# A nanobody against an actinomycete divalent cation tolerance protein

A lone tryptophan marks this site on our target, a divalent cation tolerance protein from Actinomycetes. Around it lie tyrosines and acidic side chains, spread over strands, loops and a stretch of helix.

The target's sequence: MTHVVVITTTATADAAADLGRAAVTRGLAACAQLVGPIRSIYRWEGAVQDDTEHQCWLKTTLEQVEPLTAFITEHHDYDVPEVIALPVVGGSPAYLDWVSAAVR

The starting binder, a 120-residue nanobody: QVQLQESGGGLVQPGGSLRLSCAASGLSIRYATMSWYRQAPGKERELVATTRGGTTNIQYADSVKGRFTISRDNAKNTVSLQMNSLKPEDTAVYYCNLFLRFHNRYLEYWGQGTQVTVSS

Backbone model:
Amino acid sequence: MTHVVVITTTATADAAADLGRAAVTRGLAACAQLVGPIRSIYRWEGAVQDDTEHQCWLKTTLEQVEPLTAFITEHHDYDVPEVIALPVVGGSPAYLDWVSAAVR
Amino acid sequence: QVQLQESGGGLVQPGGSLRLSCAASGLSIRYATMSWYRQAPGKERELVATTRGGTTNIQYADSVKGRFTISRDNAKNTVSLQMNSLKPEDTAVYYCNLFLRFHNRYLEYWGQGTQVTVSS
């Protein structure tokens, strides 16, 4: 079983919480952790920006990445949202077993 | 340069139909939120219908639900509004809007508008 952390970035803490709550409620993720505020530095229209944003970190399994990404994309305020998956290369067995059992 | 060009407006009798089209150039609409707005004389511009690129999200104003259908063709870079069962209160200038939000930045473009007149 491959475990994954999916990260999405939002403009507000409330938006991150709403996405995380909905993902957990639907069984798309076992856990949602809100991270922020963060500073996002990126190029836009030829200039470097420095914005305050927030993240939602979702613990799930590889099988859930596609449906979770589709869900976040449909409910996200951004048209081109950051939604990325990072593999969990190891961890406490009891926690990882729980993640697998908690998702649909 | 990004441009939105509406077409398909005109004069129609109550109960009739019109199909509006918006052709975008200079930017792909694939991931953009495309919307139709309308503005009647002496009133504020109001949202009529919207379709969010890359999703299945489509929303309509209550006043047009069941009568109007928004559709997009990403390959032709166009969005359309099929307007059926038209009423005099649908008389307005209809505007195409492109909105694309990336982080806390956005692009927004408007068409010049096309007149729809519903009169007996």

Every structure and outcome here comes from computer prediction, with nothing measured at the bench. Residues are numbered sequentially along each chain, without an antibody numbering scheme. We build each mutant on the best design so far, called the reference, and compare the two.

## Asp79 and the strands

Tighter or looser binding after T33P, H103V and N104K? Looser, by prediction. In the binder's CDR1, proline cannot keep Thr33's hydrogen bond to the target's Asp79 and merely rests against it. In CDR3, Val103 gives up histidine's hydrogen bond to the target's Glu53, though its backbone bonds to Tyr78. Lys104 keeps asparagine's contacts and also touches the target's Ala11. The lost bonds to acids may matter, but we cannot separate the substitutions.

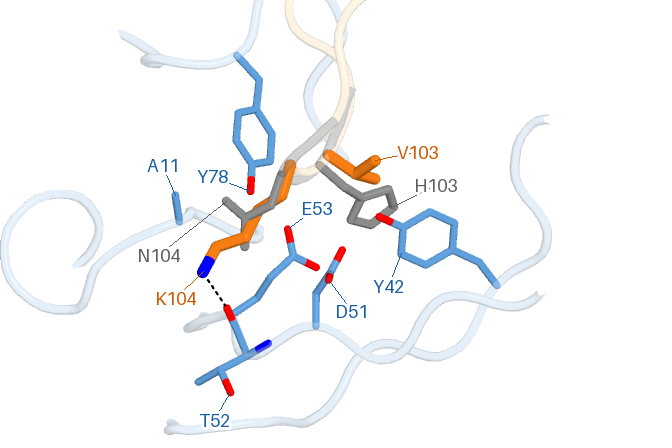
N104K and H103V near the target's Tyr42, Asp51, Glu53 and Tyr78, with old side chains gray, new ones orange and target residues blue. Only one of the repeated predictions is pictured each time, with dashes for its possible hydrogen bonds; the description keeps to bonds found in a majority of the models.

Up, down or flat: where does binding go with R52K, N57R and N104V? Up, in the prediction. In CDR2, Lys52 preserves arginine's salt bridge to the target's Asp79 and its bonds to the backbone of His76 and Tyr78. Arg57 bonds to the backbone of the target's Glu74, which asparagine only grazed. Val104 trades a hydrogen bond to the backbone of the target's Thr52 for broader packing, against Ala11, Asp51 and Glu53. All three substitutions enter the new reference, with no way to assign credit.

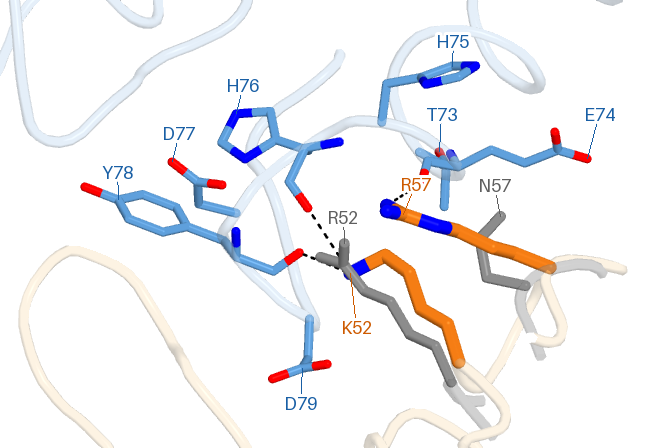
R52K and N57R beside the target's stretch from Thr73 to Asp79.

How would binding shift with F99D and R101E in CDR3? It is predicted to weaken. Position 99 hardly reaches the target's Asp79 either way. Glu101, like arginine, packs on the target's Tyr78 and bonds through its backbone to Asp79 and Val80. The contacts therefore explain little, though added negative charge plausibly suits this acidic loop poorly.

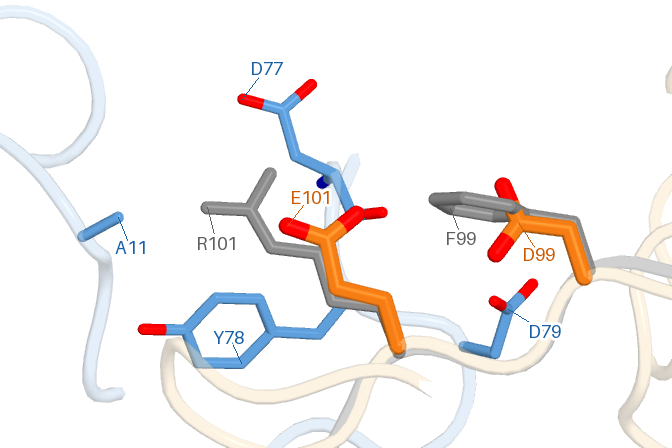
R101E and F99D near the target's Asp77, Tyr78 and Asp79.

## Trp44 and the helix

What does L107F do to binding? Essentially nothing, according to the model. The binder's Leu107 lies against the target's Trp44, and phenylalanine does the same while extending to Glu45. Either hydrophobic side chain seems adequate, and the reference keeps leucine.

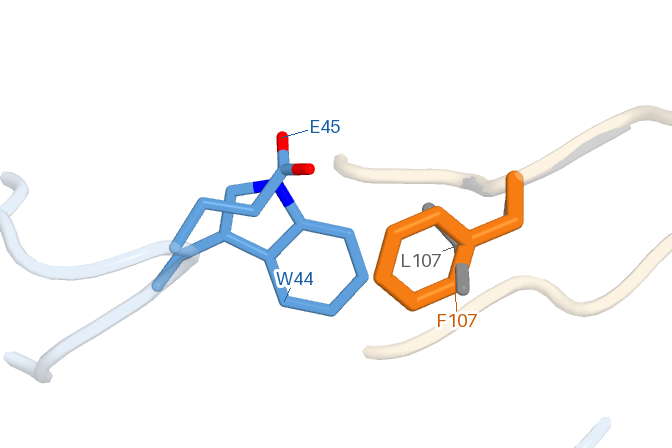
L107F beside the target's Trp44 and Glu45.

Is R57I good or bad news? Neither, as predicted binding holds about level. Isoleucine packs against the target's Glu74 where arginine bonded to its backbone. The binder's Lys52 also changes partners, leaving the target's Tyr78 and Asp79 for the backbone of Thr73 and Glu74. This region appears to tolerate rearrangement, and Arg57 stays.

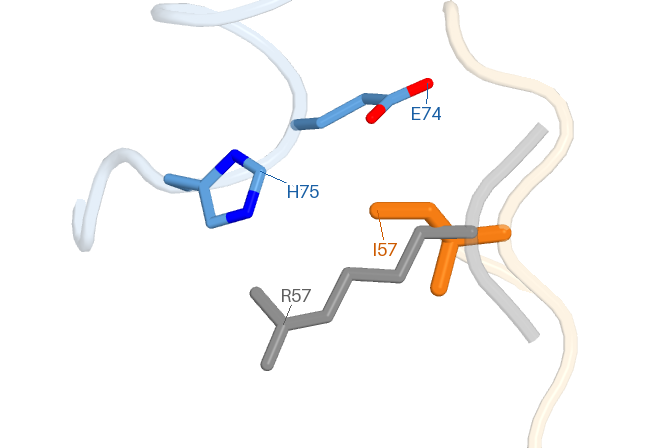
R57I next to the target's Glu74 and His75.

## CDR3 on the aromatic patch

Would L100F, F102H and R105Y bind any differently from the reference? Yes, far more weakly by prediction. In the reference, the binder's Leu100 touches the target's Asp79, and Phe102 nestles against Tyr42, Trp44 and Val80. The binder's Arg105 lies on the same two aromatics, hydrogen-bonds to Gln49 and forms a salt bridge with Asp51. The model cannot place the mutant reliably, so we have no new contacts to interpret.

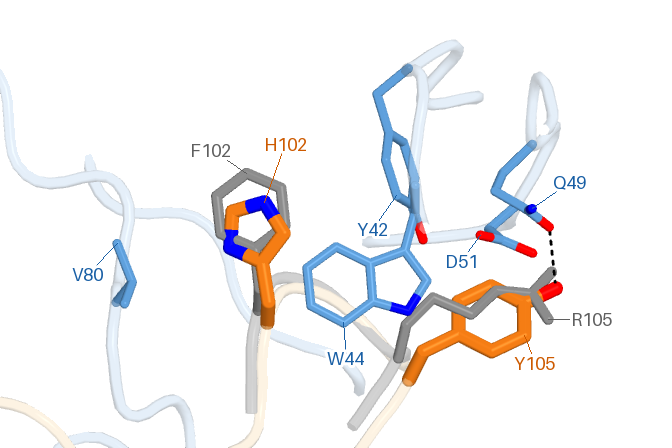
R105Y and F102H with the target's Tyr42, Trp44, Gln49, Asp51 and Val80.

Do L100Y, V104Y and R105K tighten or loosen binding? The model says they loosen it. Tyr100 moves from the target's Asp79 to Trp44 and Val80, and Tyr104 adds bonds to the backbone of the target's Ala11 and Thr52. Lys105 still reaches Trp44 and Gln49 on the target, but loses Tyr42 and the Asp51 salt bridge. The binder's Arg101 also loses its backbone bond to Val80. New contacts, then, do not guarantee a better design.

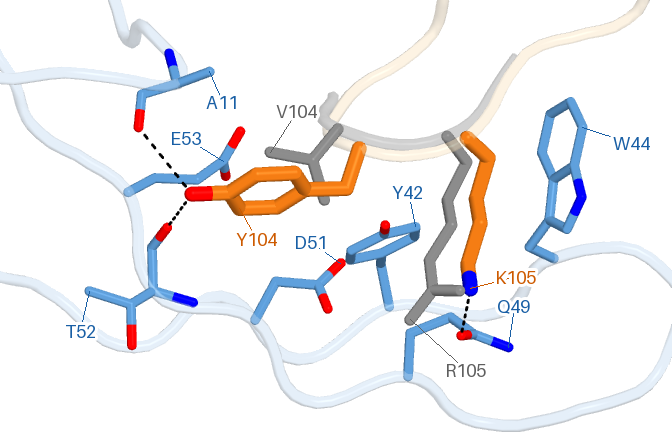
V104Y and R105K among the target's Ala11, Trp44, Gln49, Asp51 and Thr52.

Does binding go up, down or stay flat with R57L, F102S and R105T? Predicted binding goes sharply down. Leu57 scarcely meets the target's Glu74. Little Ser102 still touches the target's Trp44 and Val80 but loses Tyr42. Thr105 hydrogen-bonds to that tyrosine, yet cannot form the Asp51 salt bridge, and the binder's Lys52 loses its own with Asp79. Stripping large side chains from the aromatic patch probably costs both burial and charge pairing.

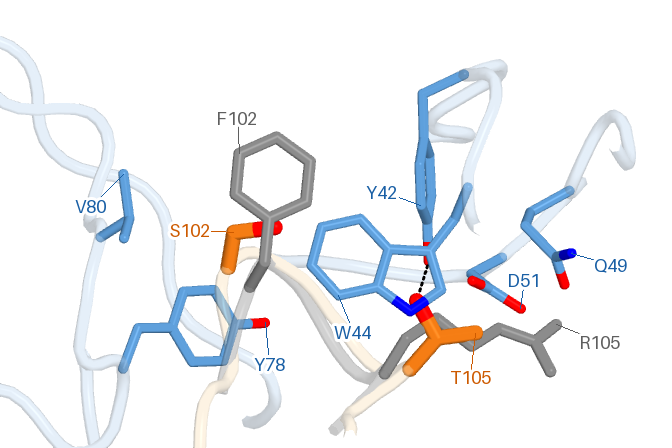
R105T and F102S facing the target's Tyr42, Trp44, Asp51 and Val80.

Which way would T33K, R57N and R105L shift binding? It would likely weaken, the model says. Lys33 and Asn57 find no lasting partners, giving up bonds to the target's Asp79 and Glu74. Leu105 keeps only its packing on the target's Trp44. The binder's Lys52 also releases its backbone partners, while Tyr109 gains a bond to the target's Glu45. With losses in every CDR, no single cause stands out.

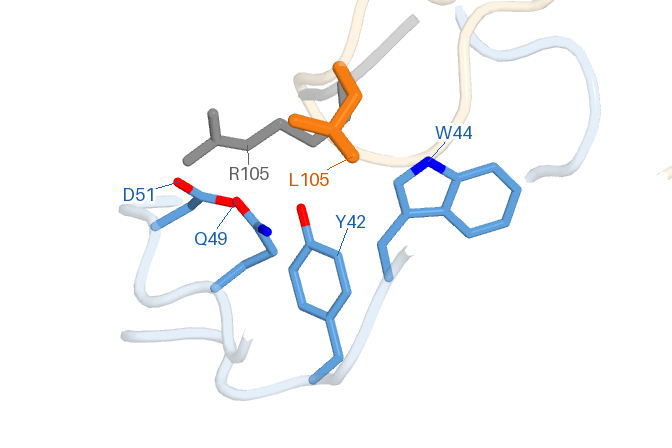
R105L near the target's Tyr42, Trp44, Gln49 and Asp51.

## Glu74 and Asp51

What does R57N do on its own? It leaves predicted binding about the same. Here asparagine packs against the target's Glu74 and bonds to its backbone, much as arginine did. Position 57 apparently needs no positive charge, which makes it an unlikely sole cause of the previous mutant's decline. The reference retains arginine.

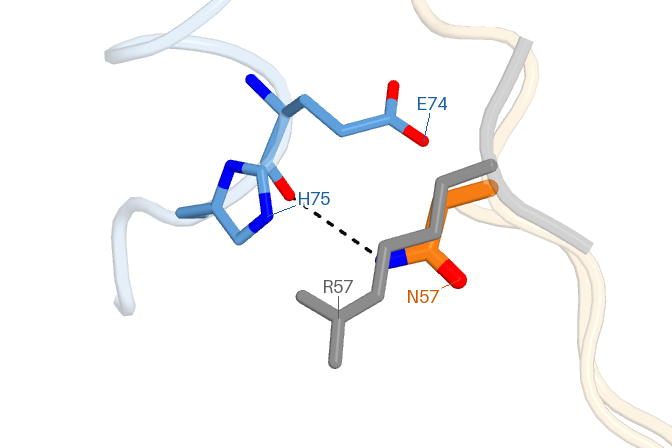
R57N next to the target's Glu74 and His75.

Is R105Y alone good or bad news? Bad, since predicted binding suffers. Tyrosine keeps the packing on the target's Trp44 and the hydrogen bond to Gln49, but loses Tyr42 and the Asp51 salt bridge. Every replacement at 105 that we can inspect lacks that bridge, even lysine. Arginine's flat, charged tip seems especially suited to lying on rings while reaching an acid.

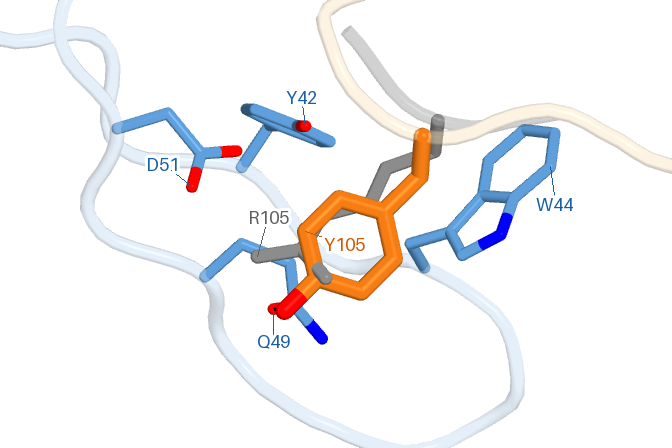
R105Y near the target's Tyr42, Trp44, Gln49 and Asp51.

## The acids around Tyr78

Would T33R and H103R change binding? Yes, they are predicted to strengthen it. Arg33 replaces threonine's hydrogen bond to the target's Asp79 with a salt bridge and bonds to the backbone of Asp77. Where histidine hydrogen-bonded to the target's Glu53, Arg103 forms salt bridges with Glu53 and Glu82, and adds Tyr78 to its packing on Tyr42. Long, positive side chains seem to suit these acids, although the binder's Lys52 loses its hold on Asp79. This mutant becomes the reference.

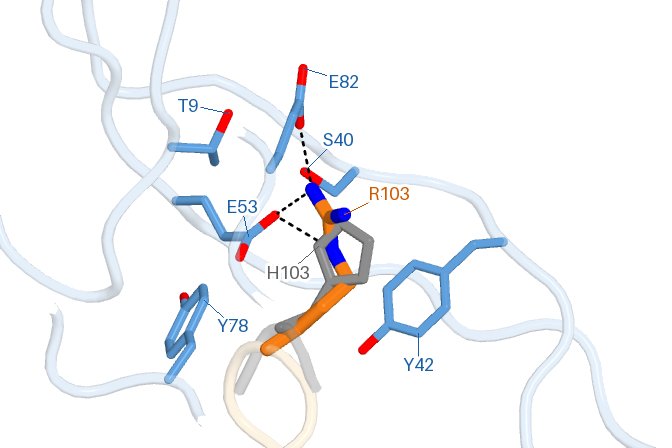
H103R among the target's Tyr42, Glu53, Tyr78 and Glu82.

Tighter or looser with R33T, K52R and R103H? Neither, really, in the prediction. Thr33 and His103 return from salt bridges to hydrogen bonds with the target's Asp79 and Glu53. Meanwhile Arg52, replacing a loosely engaged lysine, pairs with Asp79 and bonds to the target's backbone from His76 to Tyr78. Gains and losses may be cancelling, and the reference stands.

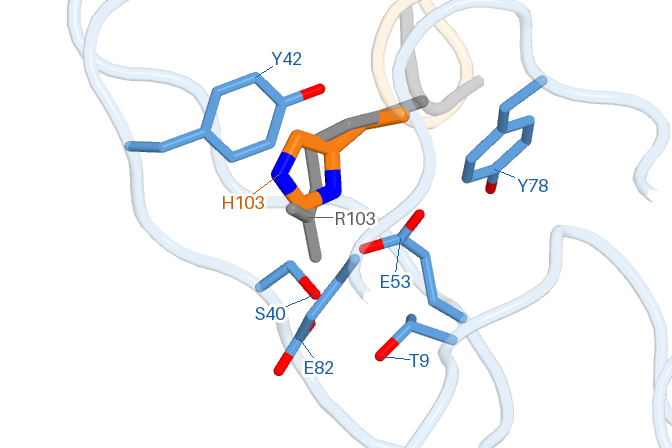
R103H among the target's Tyr42, Glu53, Tyr78 and Glu82.

Up, down or flat for K52R alone? Up, the model predicts. Lysine only brushes the target in this reference, whereas arginine forms the Asp79 salt bridge and bonds to the backbone of His76 and Tyr78. The binder's Thr56 also gains a backbone bond to the target's Glu74. Arginine's several hydrogen-bond donors probably let it hold acid and backbone together more steadily. We carry it into the new reference.

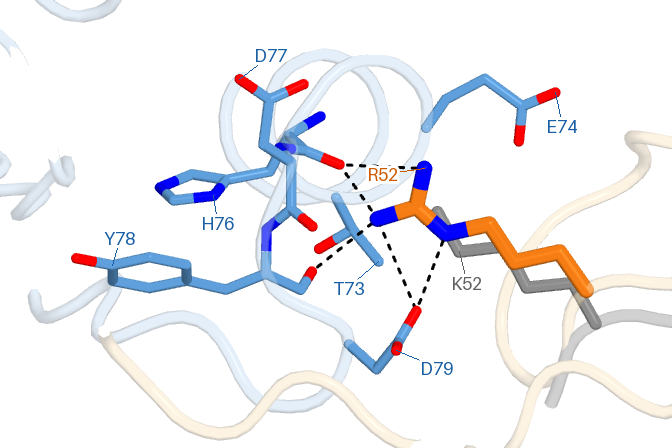
K52R beside the target's His76, Tyr78 and Asp79.

How would binding shift with R103H alone? It is expected to weaken. Histidine still packs on the target's Tyr42 and hydrogen-bonds to Glu53, but loses Tyr78 and the salt bridges to Glu53 and Glu82. Small gains by neighbouring binder residues do not compensate. This isolates a benefit of Arg103, probably from its reach and charge, and it stays.

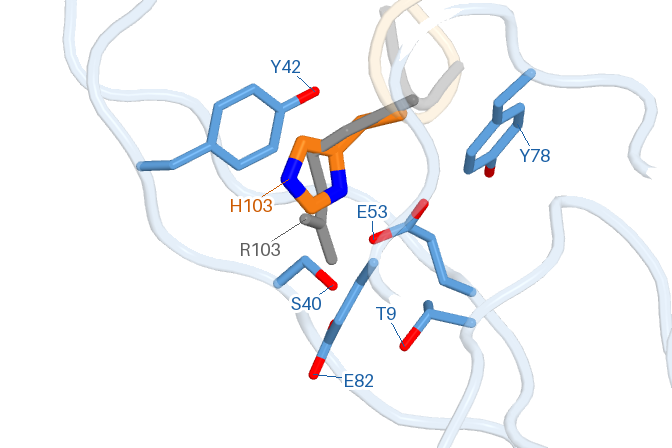
R103H with the target's Tyr42, Glu53, Tyr78 and Glu82.

What do R33E and R101D do to binding? They impair it severely, by prediction. Glu33 puts a negative charge beside the target's Asp79, where arginine had a salt bridge. Asp101 keeps the packing on the target's Tyr78 and the backbone bonds to Asp79, but adds another acid. Repulsion is the likely explanation, consistent with the earlier mutant carrying Asp99 and Glu101.

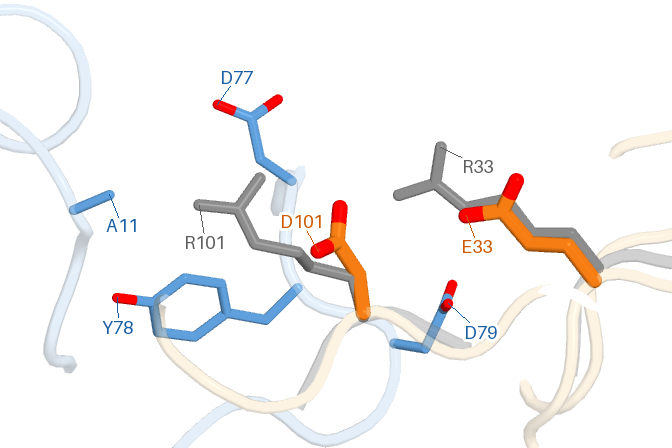
R101D and R33E near the target's Asp77, Tyr78 and Asp79.

## The flanks at Glu74 and Glu45

Are T56V and L107Y good or bad news? Bad, for predicted binding falls. Valine resembles threonine in shape but lacks its hydroxyl, and the binder's position 56 loses its hydrogen bonds to the target's Glu74. Tyr107 packs on the target's Trp44 and Glu45, as leucine does in this reference. The lost bonds are a plausible cause, even though the binder's Arg57 gains a salt bridge to Glu74, but neither substitution is tested alone.

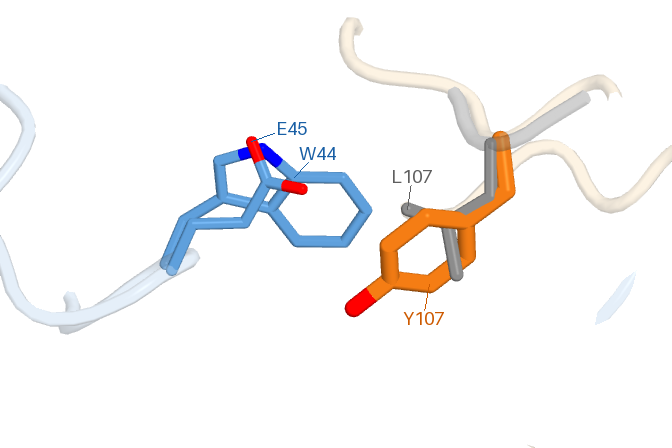
L107Y beside the target's Trp44 and Glu45.

## What this target wants

The best design is the reference left by K52R. It differs from the start by T33R, N57R, H103R and N104V, with the original Arg52 restored. Its modelled interface is confident, and it is predicted to bind far better than the starting nanobody.

Its sequence: QVQLQESGGGLVQPGGSLRLSCAASGLSIRYARMSWYRQAPGKERELVATTRGGTTRIQYADSVKGRFTISRDNAKNTVSLQMNSLKPEDTAVYYCNLFLRFRVRYLEYWGQGTQVTVSS

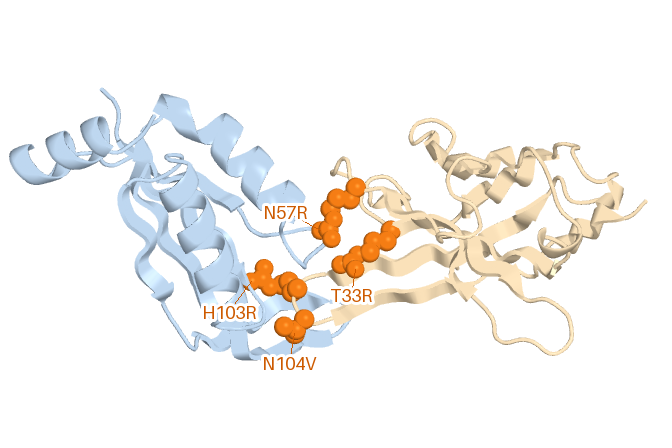
The final complex, with the target pale blue, the binder pale orange and side chains that differ from the start as orange spheres.

The predictions favor arginines facing the target's acids: binder positions 33 and 52 at Asp79, 103 at Glu53 and Glu82, and 105 at Asp51. Single substitutions support 52, 103 and 105, while the case for 33 rests on combined changes.

With less direct evidence, they favor Phe102 on the target's Tyr42, Trp44 and Val80, Thr56 bonding to Glu74, and compact hydrophobic residues at binder positions 100 and 104. Position 57 accepts arginine, asparagine or isoleucine, and 107 accepts leucine or phenylalanine.

They disfavor acids near the target's Asp79, including at binder position 101, where the backbone makes the bonds. They also disfavor small or polar replacements for Phe102, and lysine as a stand-in for arginine at 52 or 105.